# Substitutions in a nanobody against a LuxR-type domain

The target is the HTH luxR-type domain-containing protein from Pedobacter antarcticus.

Target sequence: MLQHRNQLTSNAGFIYQPIGNLIDPGLTRREMEIMSYISFPDKIIAALLNISIRTVINHSVSIRRKTGCLSKGELIRYAANKQIIN

Starting nanobody, numbered sequentially along the chain: EVQLQASGGGFVQPGGSLRLSCAASGATSGTVFMGWFRQAPGKEREFVSAISWGGSGTHYYADSVKGRFTISRDNSKNTVYLQMNSLRAEDTATYYCAWVIRRSDGPLKLYWGQGTQVTVSS

Backbone model:
Amino acid sequence: MLQHRNQLTSNAGFIYQPIGNLIDPGLTRREMEIMSYISFPDKIIAALLNISIRTVINHSVSIRRKTGCLSKGELIRYAANKQIIN
Amino acid sequence: EVQLQASGGGFVQPGGSLRLSCAASGATSGTVFMGWFRQAPGKEREFVSAISWGGSGTHYYADSVKGRFTISRDNSKNTVYLQMNSLRAEDTATYYCAWVIRRSDGPLKLYWGQGTQVTVSS
Repeated sequence: MLQHRNQLTSNAGFIYQPIGNLIDPGLTRREMEIMSYISFPDKIIAALLNISIRTVINHSVSIRRKTGCLSKGELIRYAANKQIIN
Repeated sequence: EVQLQASGGGFVQPGGSLRLSCAASGATSGTVFMGWFRQAPGKEREFVSAISWGGSGTHYYADSVKGRFTISRDNSKNTVYLQMNSLRAEDTATYYCAWVIRRSDGPLKLYWGQGTQVTVSS
């Protein structure tokens, strides 16, 4: 399945990104789904998505690596700043 | 398509109690979880409590409210409740109910109510 690419205006091509990995669309569909519920405790995320808590933790590690966030609190702030959550 | 009406907030002294209600109307088929979040001025929205729709209802609580708050539900009324006892100033916030619904062949969708204000002040 092709990843949807928002076509950032390269600058011939200036691409401005603030902090984080906004221009890195490396979050998978499942990782984005987890980010939509990142405000919930991990065990609830696991129950909501019908996956193991280990799988949620593994995705969270991958998301932190891709976004540069060091903690769940930073992920929550990141998701709010990107309007993934309210 | 889903409307959530939260009520029961108000002013209370420290140590007091309040009971919040949230009634859902519209297309609630496929509900899997219902719960409460809160947001104080200048802070991010945080999880308070959740209860599953099915079975006897699995309960979840944030550590900060365990032992003081009790979530319950009445599925026949599409309503979730939050009994808040031993209230403290740090519980002051707007409380939002949330409904999580799985559409038949789609992803989970999260619905929010408008919120009800809880103010704990001496």

All structures and binding effects here are predictions, not measurements, and may be mistaken.

## Variant 1: G57A

Binder G57, in CDR2, has no lasting contact with the target. If you make G57A, predicted binding stays put. The pose shifts and binder V100 reaches target F40, but the alanine itself engages nothing. The starting design remains the current lead.

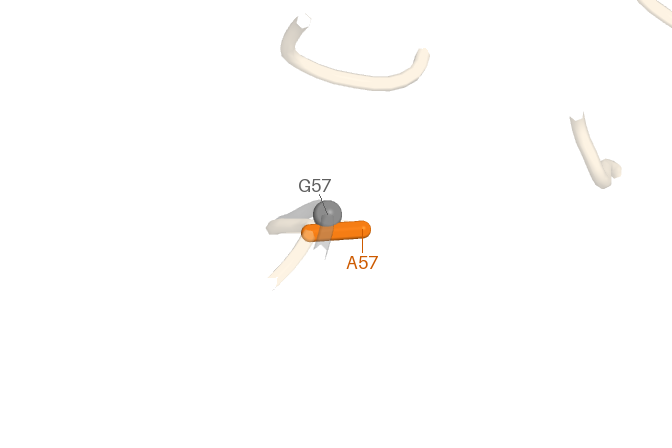
G57A, with the old residue in gray overlaid on the new in orange; target residues, otherwise blue, are too distant to appear. Only one of the repeated predictions is pictured each time, with dashes for its possible hydrogen bonds; the text goes by what most predictions agree on, which may be fewer bonds.

## Variant 2: F33D

Binder F33, in CDR1, rests against target A47 and L48. What is modeled here is F33D, and it appears to enhance binding greatly. In a shifted pose, the aspartate lies against target Y37 and L48 and hydrogen-bonds to Y37, while the backbone of binder L108 switches its bond from target Y37 to S36. A short, charged acceptor probably suits the tyrosine hydroxyl. This becomes the current lead.

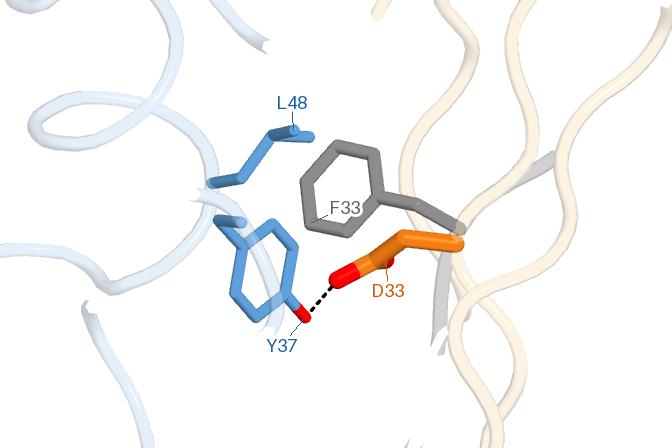
F33D in the new pose, with target Y37 and L48.

## Variant 3: V100T

In the current lead, CDR3 residue V100 touches target Y37 and F40. If V100T is introduced, binding is predicted to weaken sharply. Threonine hydrogen-bonds to Y37 but loses F40. Since the two side chains are similar in size, this aromatic patch seems to prefer a nonpolar partner.

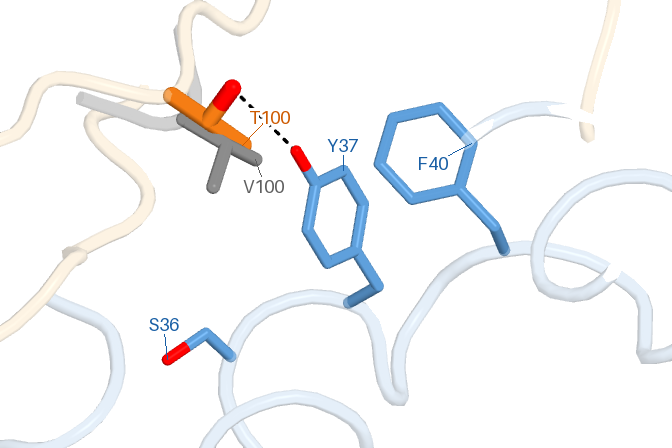
V100T beside target S36, Y37 and F40.

## Variant 4: D33V

Binder D33 hydrogen-bonds to target Y37 and also touches L48. If D33V is made, binding is likely to be poorer. Valine keeps only L48, the pose shifts, and binder R102 loses its salt bridge to target E33. Removing the tyrosine's polar partner is a plausible cause.

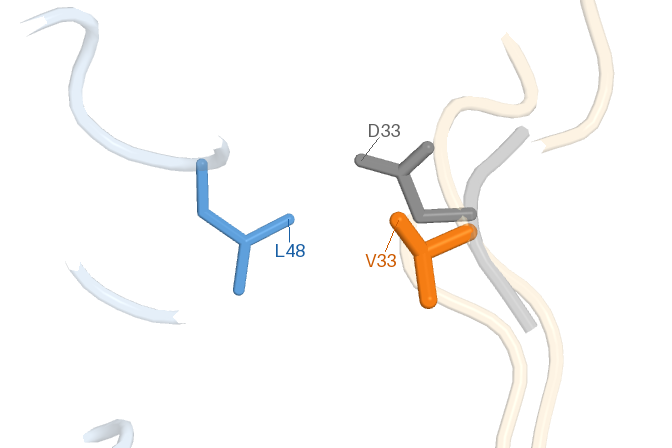
D33V in the new pose, with target L48.

## Variant 5: R102G

Binder R102, in CDR3, forms a salt bridge with target E33. If you make R102G, predicted binding goes down steeply. Glycine holds no contact, and the nanobody adopts a different pose. The lost charge, a more flexible loop, or both could be responsible.

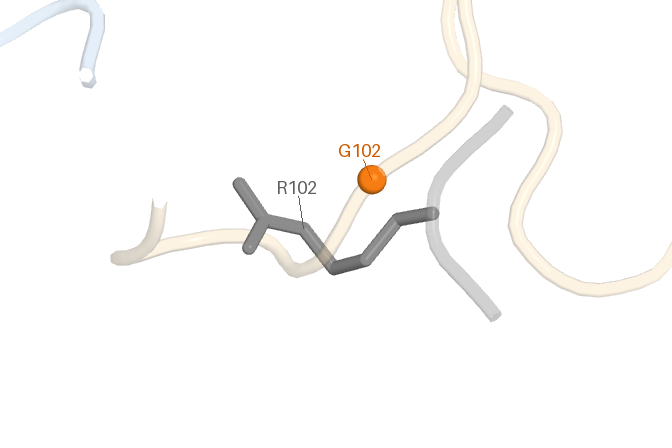
R102G in the new pose, with no target residue nearby.

## Variant 6: D33N

Binder D33 presents a carboxylate to target Y37. What is modeled in this case is its amide counterpart, D33N, and it appears to impair binding severely. No reliable pose emerges, so new contacts cannot be read. Because asparagine nearly preserves the shape, the charge may be what matters.

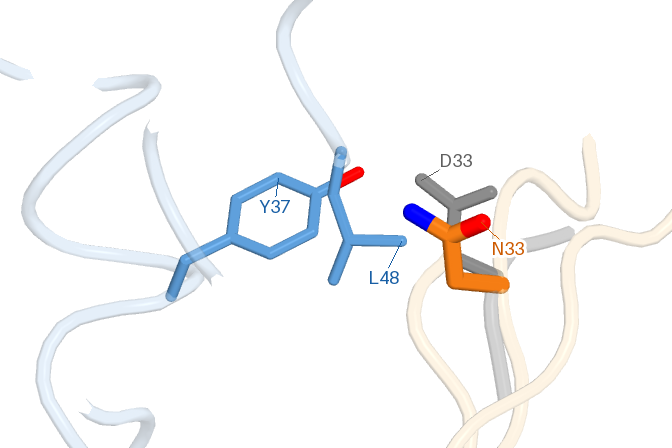
D33N overlaid on the earlier pose, with target Y37 and L48.

## Variant 7: D33Y

The short side chain of binder D33 fits against target Y37 and L48. If D33Y is introduced, binding is expected to weaken greatly. The pose shifts, and the ring meets target I44 and L48 without bonding to Y37. As with the original phenylalanine, aromatic bulk seems a poor replacement for the carboxylate.

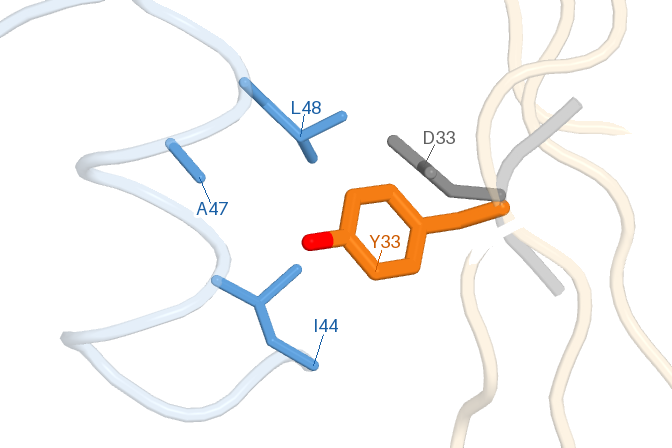
D33Y in the new pose, with target I44, A47 and L48.

## Variant 8: L110F

Binder L110, in CDR3, touches target I85 and pairs its backbone with those of target I84 and N86. If L110F is made, binding is likely to be better. Phenylalanine keeps these contacts and adds target S39 and F40, probably filling the site more fully. The salt bridge from binder R102 disappears, suggesting that it is dispensable here. The current lead now carries F33D and L110F.

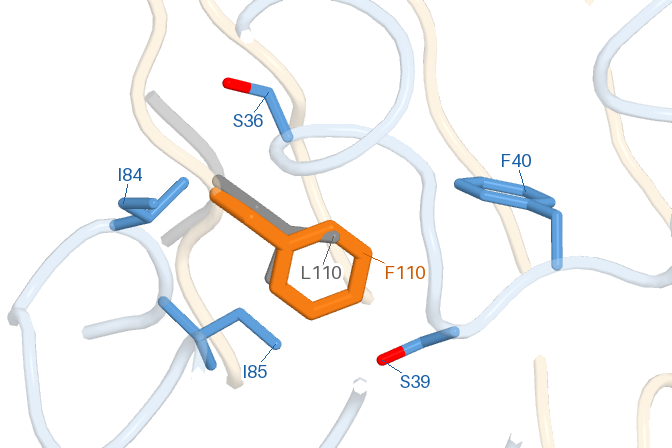
L110F among target S36, S39, F40, I84 and I85.

## Variant 9: G55S

Binder G55, in CDR2, does not engage the target. If you make G55S, computed binding stays about level. Serine also finds no partner, which may explain the indifference, and the substitution is not kept.

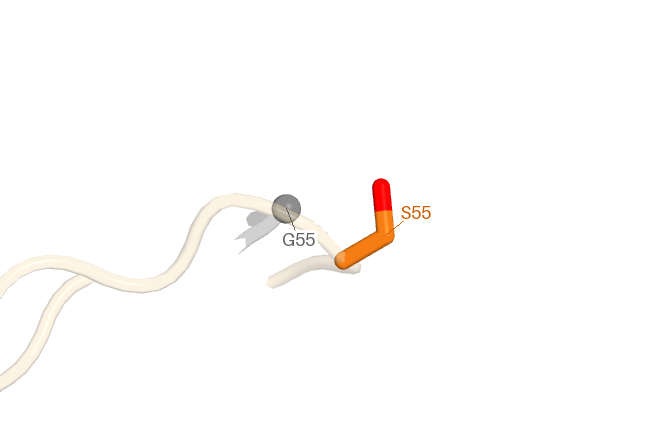
G55S, with no target residue in range.

## Variant 10: P107S

Binder P107, in CDR3, has no persistent target contact. What is modeled here is P107S, and it appears to impair binding badly. The nanobody has no dependable placement. Direct contacts do not explain this, although proline may help shape the loop in this particular sequence.

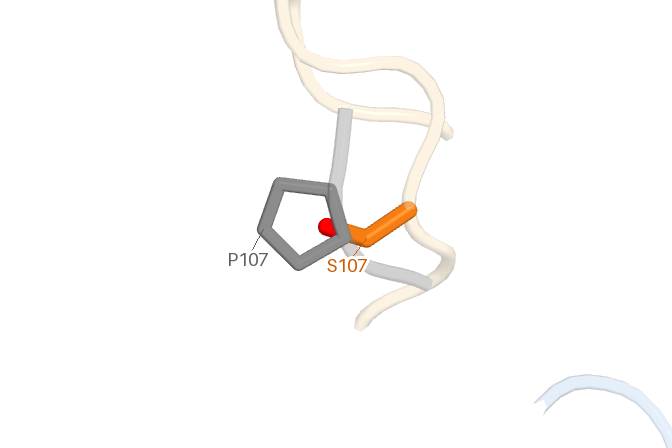
P107S, with no target residue close enough to draw.

## Variant 11: K109Y and F110M

In CDR3, K109 leans on target N86, while binder F110 touches target S39, F40 and I85 and bonds to I84 and N86. If K109Y and F110M are introduced, binding is predicted to weaken sharply. The pose shifts, and tyrosine only grazes target S36, Q83 and I84. Methionine keeps the packing but loses the backbone bond to I84. Disturbed backbone pairing may contribute, but neither substitution can be blamed alone.

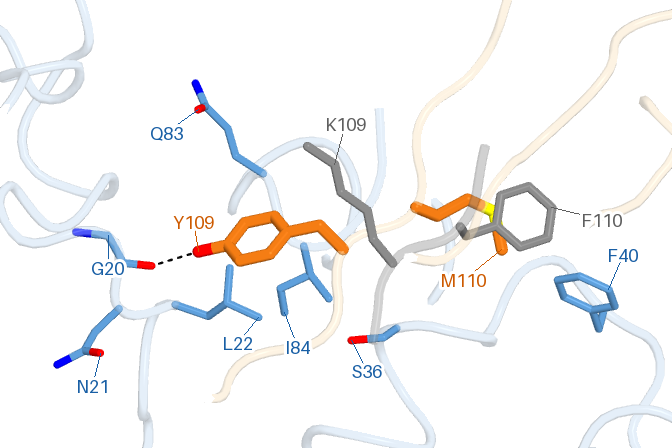
K109Y and F110M, with target residues including S36, F40, Q83 and I84.

## Variant 12: G54S

Binder G54, in CDR2, lacks a stable target partner. If G54S is made, binding is likely to be comparable. Serine likewise stays off the interface, and the current lead is unchanged.

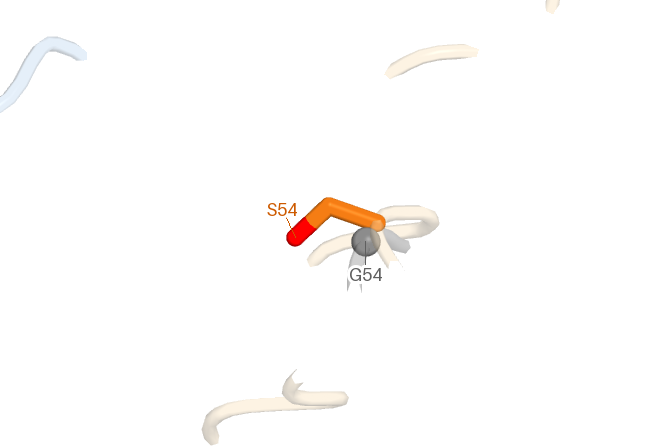
G54S, with no target residue nearby.

## Variant 13: W53G and P107S

Neither W53 in CDR2 nor P107 in CDR3 holds a target contact. If you make W53G and P107S together, predicted binding goes up. Neither new residue engages the target. An unfavorable approach between binder K66 and target K43 disappears, but it also does so with G54S and G55S, without benefit, so contacts leave the gain unexplained.

P107S alone is strongly unfavorable in the predictions, so its effect may depend on position 53, though W53G is not tested alone. Both substitutions join the current lead.

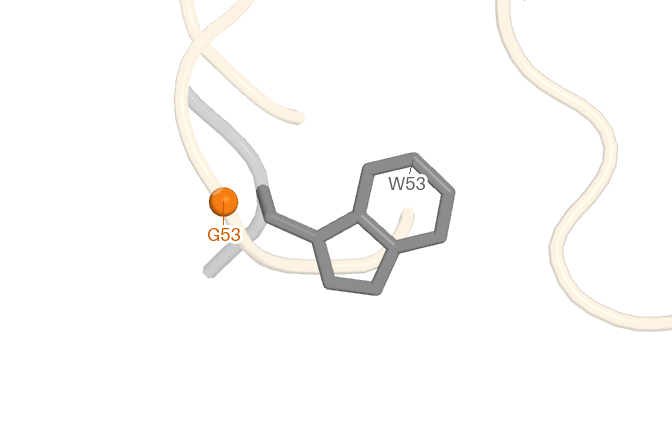
W53G, with no target residue in range.

## Variant 14: S52G

Binder S52, in CDR2, just brushes target L48. What is modeled in this case is S52G, and it appears to leave binding unaffected. Glycine brushes L48 too, suggesting that the hydroxyl contributes little. The current lead keeps serine.

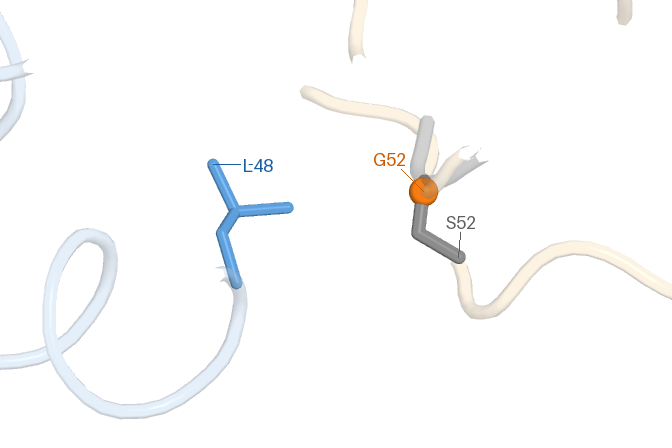
S52G near target L48.

## Variant 15: S107Y and F110M

Binder S107 has no regular target partner, whereas binder F110 sits against target S39, F40 and I85. If S107Y and F110M are introduced, binding is expected to weaken. Tyrosine skims target R29 and M32, and methionine retains the packing and backbone bonds. The contacts offer no clear cause. Losing the ring at 110 might matter, but F110M is not isolated.

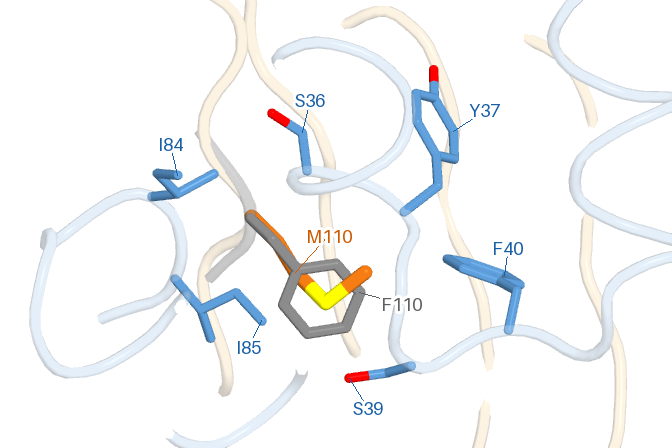
F110M among target S36, Y37, S39, F40, I84 and I85.

## Variant 16: V32W and D33F

In CDR1, V32 lightly touches target Y37, to which binder D33 hydrogen-bonds. If V32W and D33F are made, binding is likely to be much poorer. No trustworthy pose results. This fits the preference for aspartate at 33, although the bulky tryptophan may also interfere.

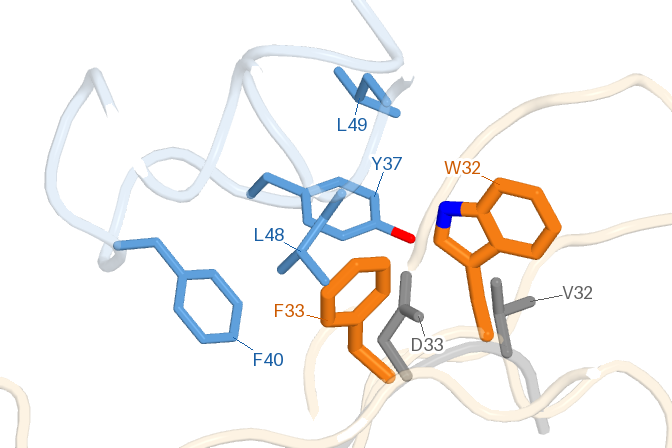
V32W and D33F overlaid on the earlier pose, with target Y37, F40, L48 and L49.

## Variant 17: V100P

Binder V100 rests on target Y37. If you make V100P, predicted binding goes far down. Proline loses that contact, binder K109 loses its hydrogen bond to the backbone of target Q83, and binder F110 trades target S39 for Y37. Proline's constrained backbone probably distorts CDR3.

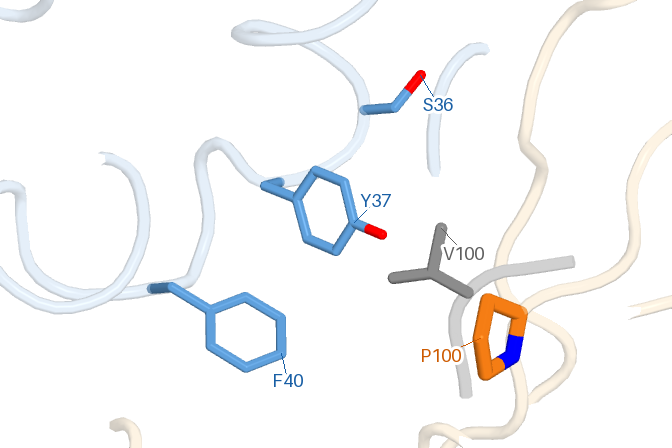
V100P beside target S36, Y37 and F40.

## Variant 18: A50M and K109T

Binder A50, in CDR2, grazes target F40 and I44, while binder K109 bonds to target Q83 and touches N86. What is modeled here is A50M with K109T, and it appears to impair binding severely. The pose is too uncertain to interpret. Methionine may crowd the interface, or threonine may be too short to reach Q83; the effects cannot be separated.

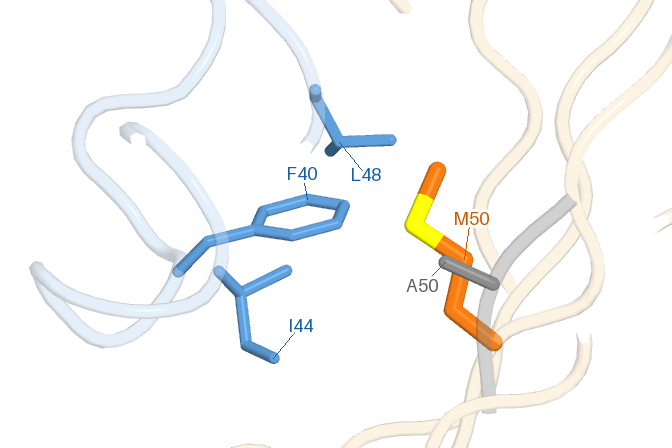
A50M near target F40, I44 and L48.

## The final design: F33D, W53G, P107S and L110F

The best design is variant 13. It has a confidently modeled interface and is predicted to bind far better than the starting nanobody.

Final sequence: EVQLQASGGGFVQPGGSLRLSCAASGATSGTVDMGWFRQAPGKEREFVSAISGGGSGTHYYADSVKGRFTISRDNSKNTVYLQMNSLRAEDTATYYCAWVIRRSDGSLKFYWGQGTQVTVSS

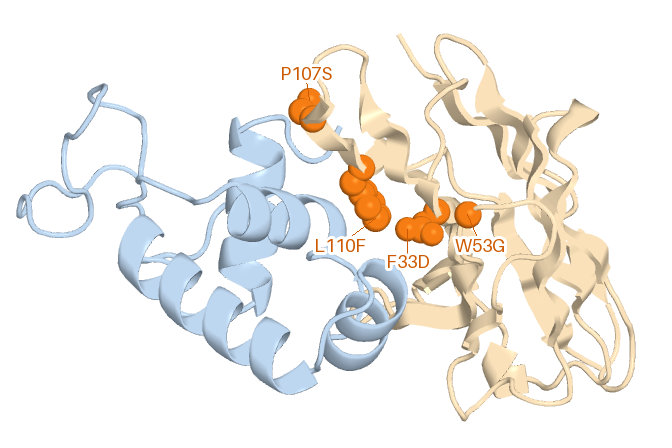
The final complex, with the target pale blue, the binder pale orange and the substituted side chains as orange spheres.

## What this target wants from a binder

The predictions favor a largely hydrophobic face with precisely placed polar groups. Binder framework residues F37, F47 and Y60, not varied here, cover target S39, F40, P41, I44, A47 and L48. Target Y37 is best served by aspartate at binder position 33 and a small nonpolar valine at 100.

In CDR3, the predictions favor phenylalanine at 110, with its ring against target S39, F40 and I85 and its backbone paired with I84 and N86. Binder L108, K109 and framework W112 add hydrogen bonds to target S36, Q83 and N86, respectively.

The models disfavor neutral or bulky replacements at binder position 33, threonine or proline at 100, glycine at 102, and both paired changes that remove K109. Small substitutions at 52, 54, 55 and 57 make little difference, and serine at 107 is favored only alongside W53G, so even positions without target contacts need to be judged in combination.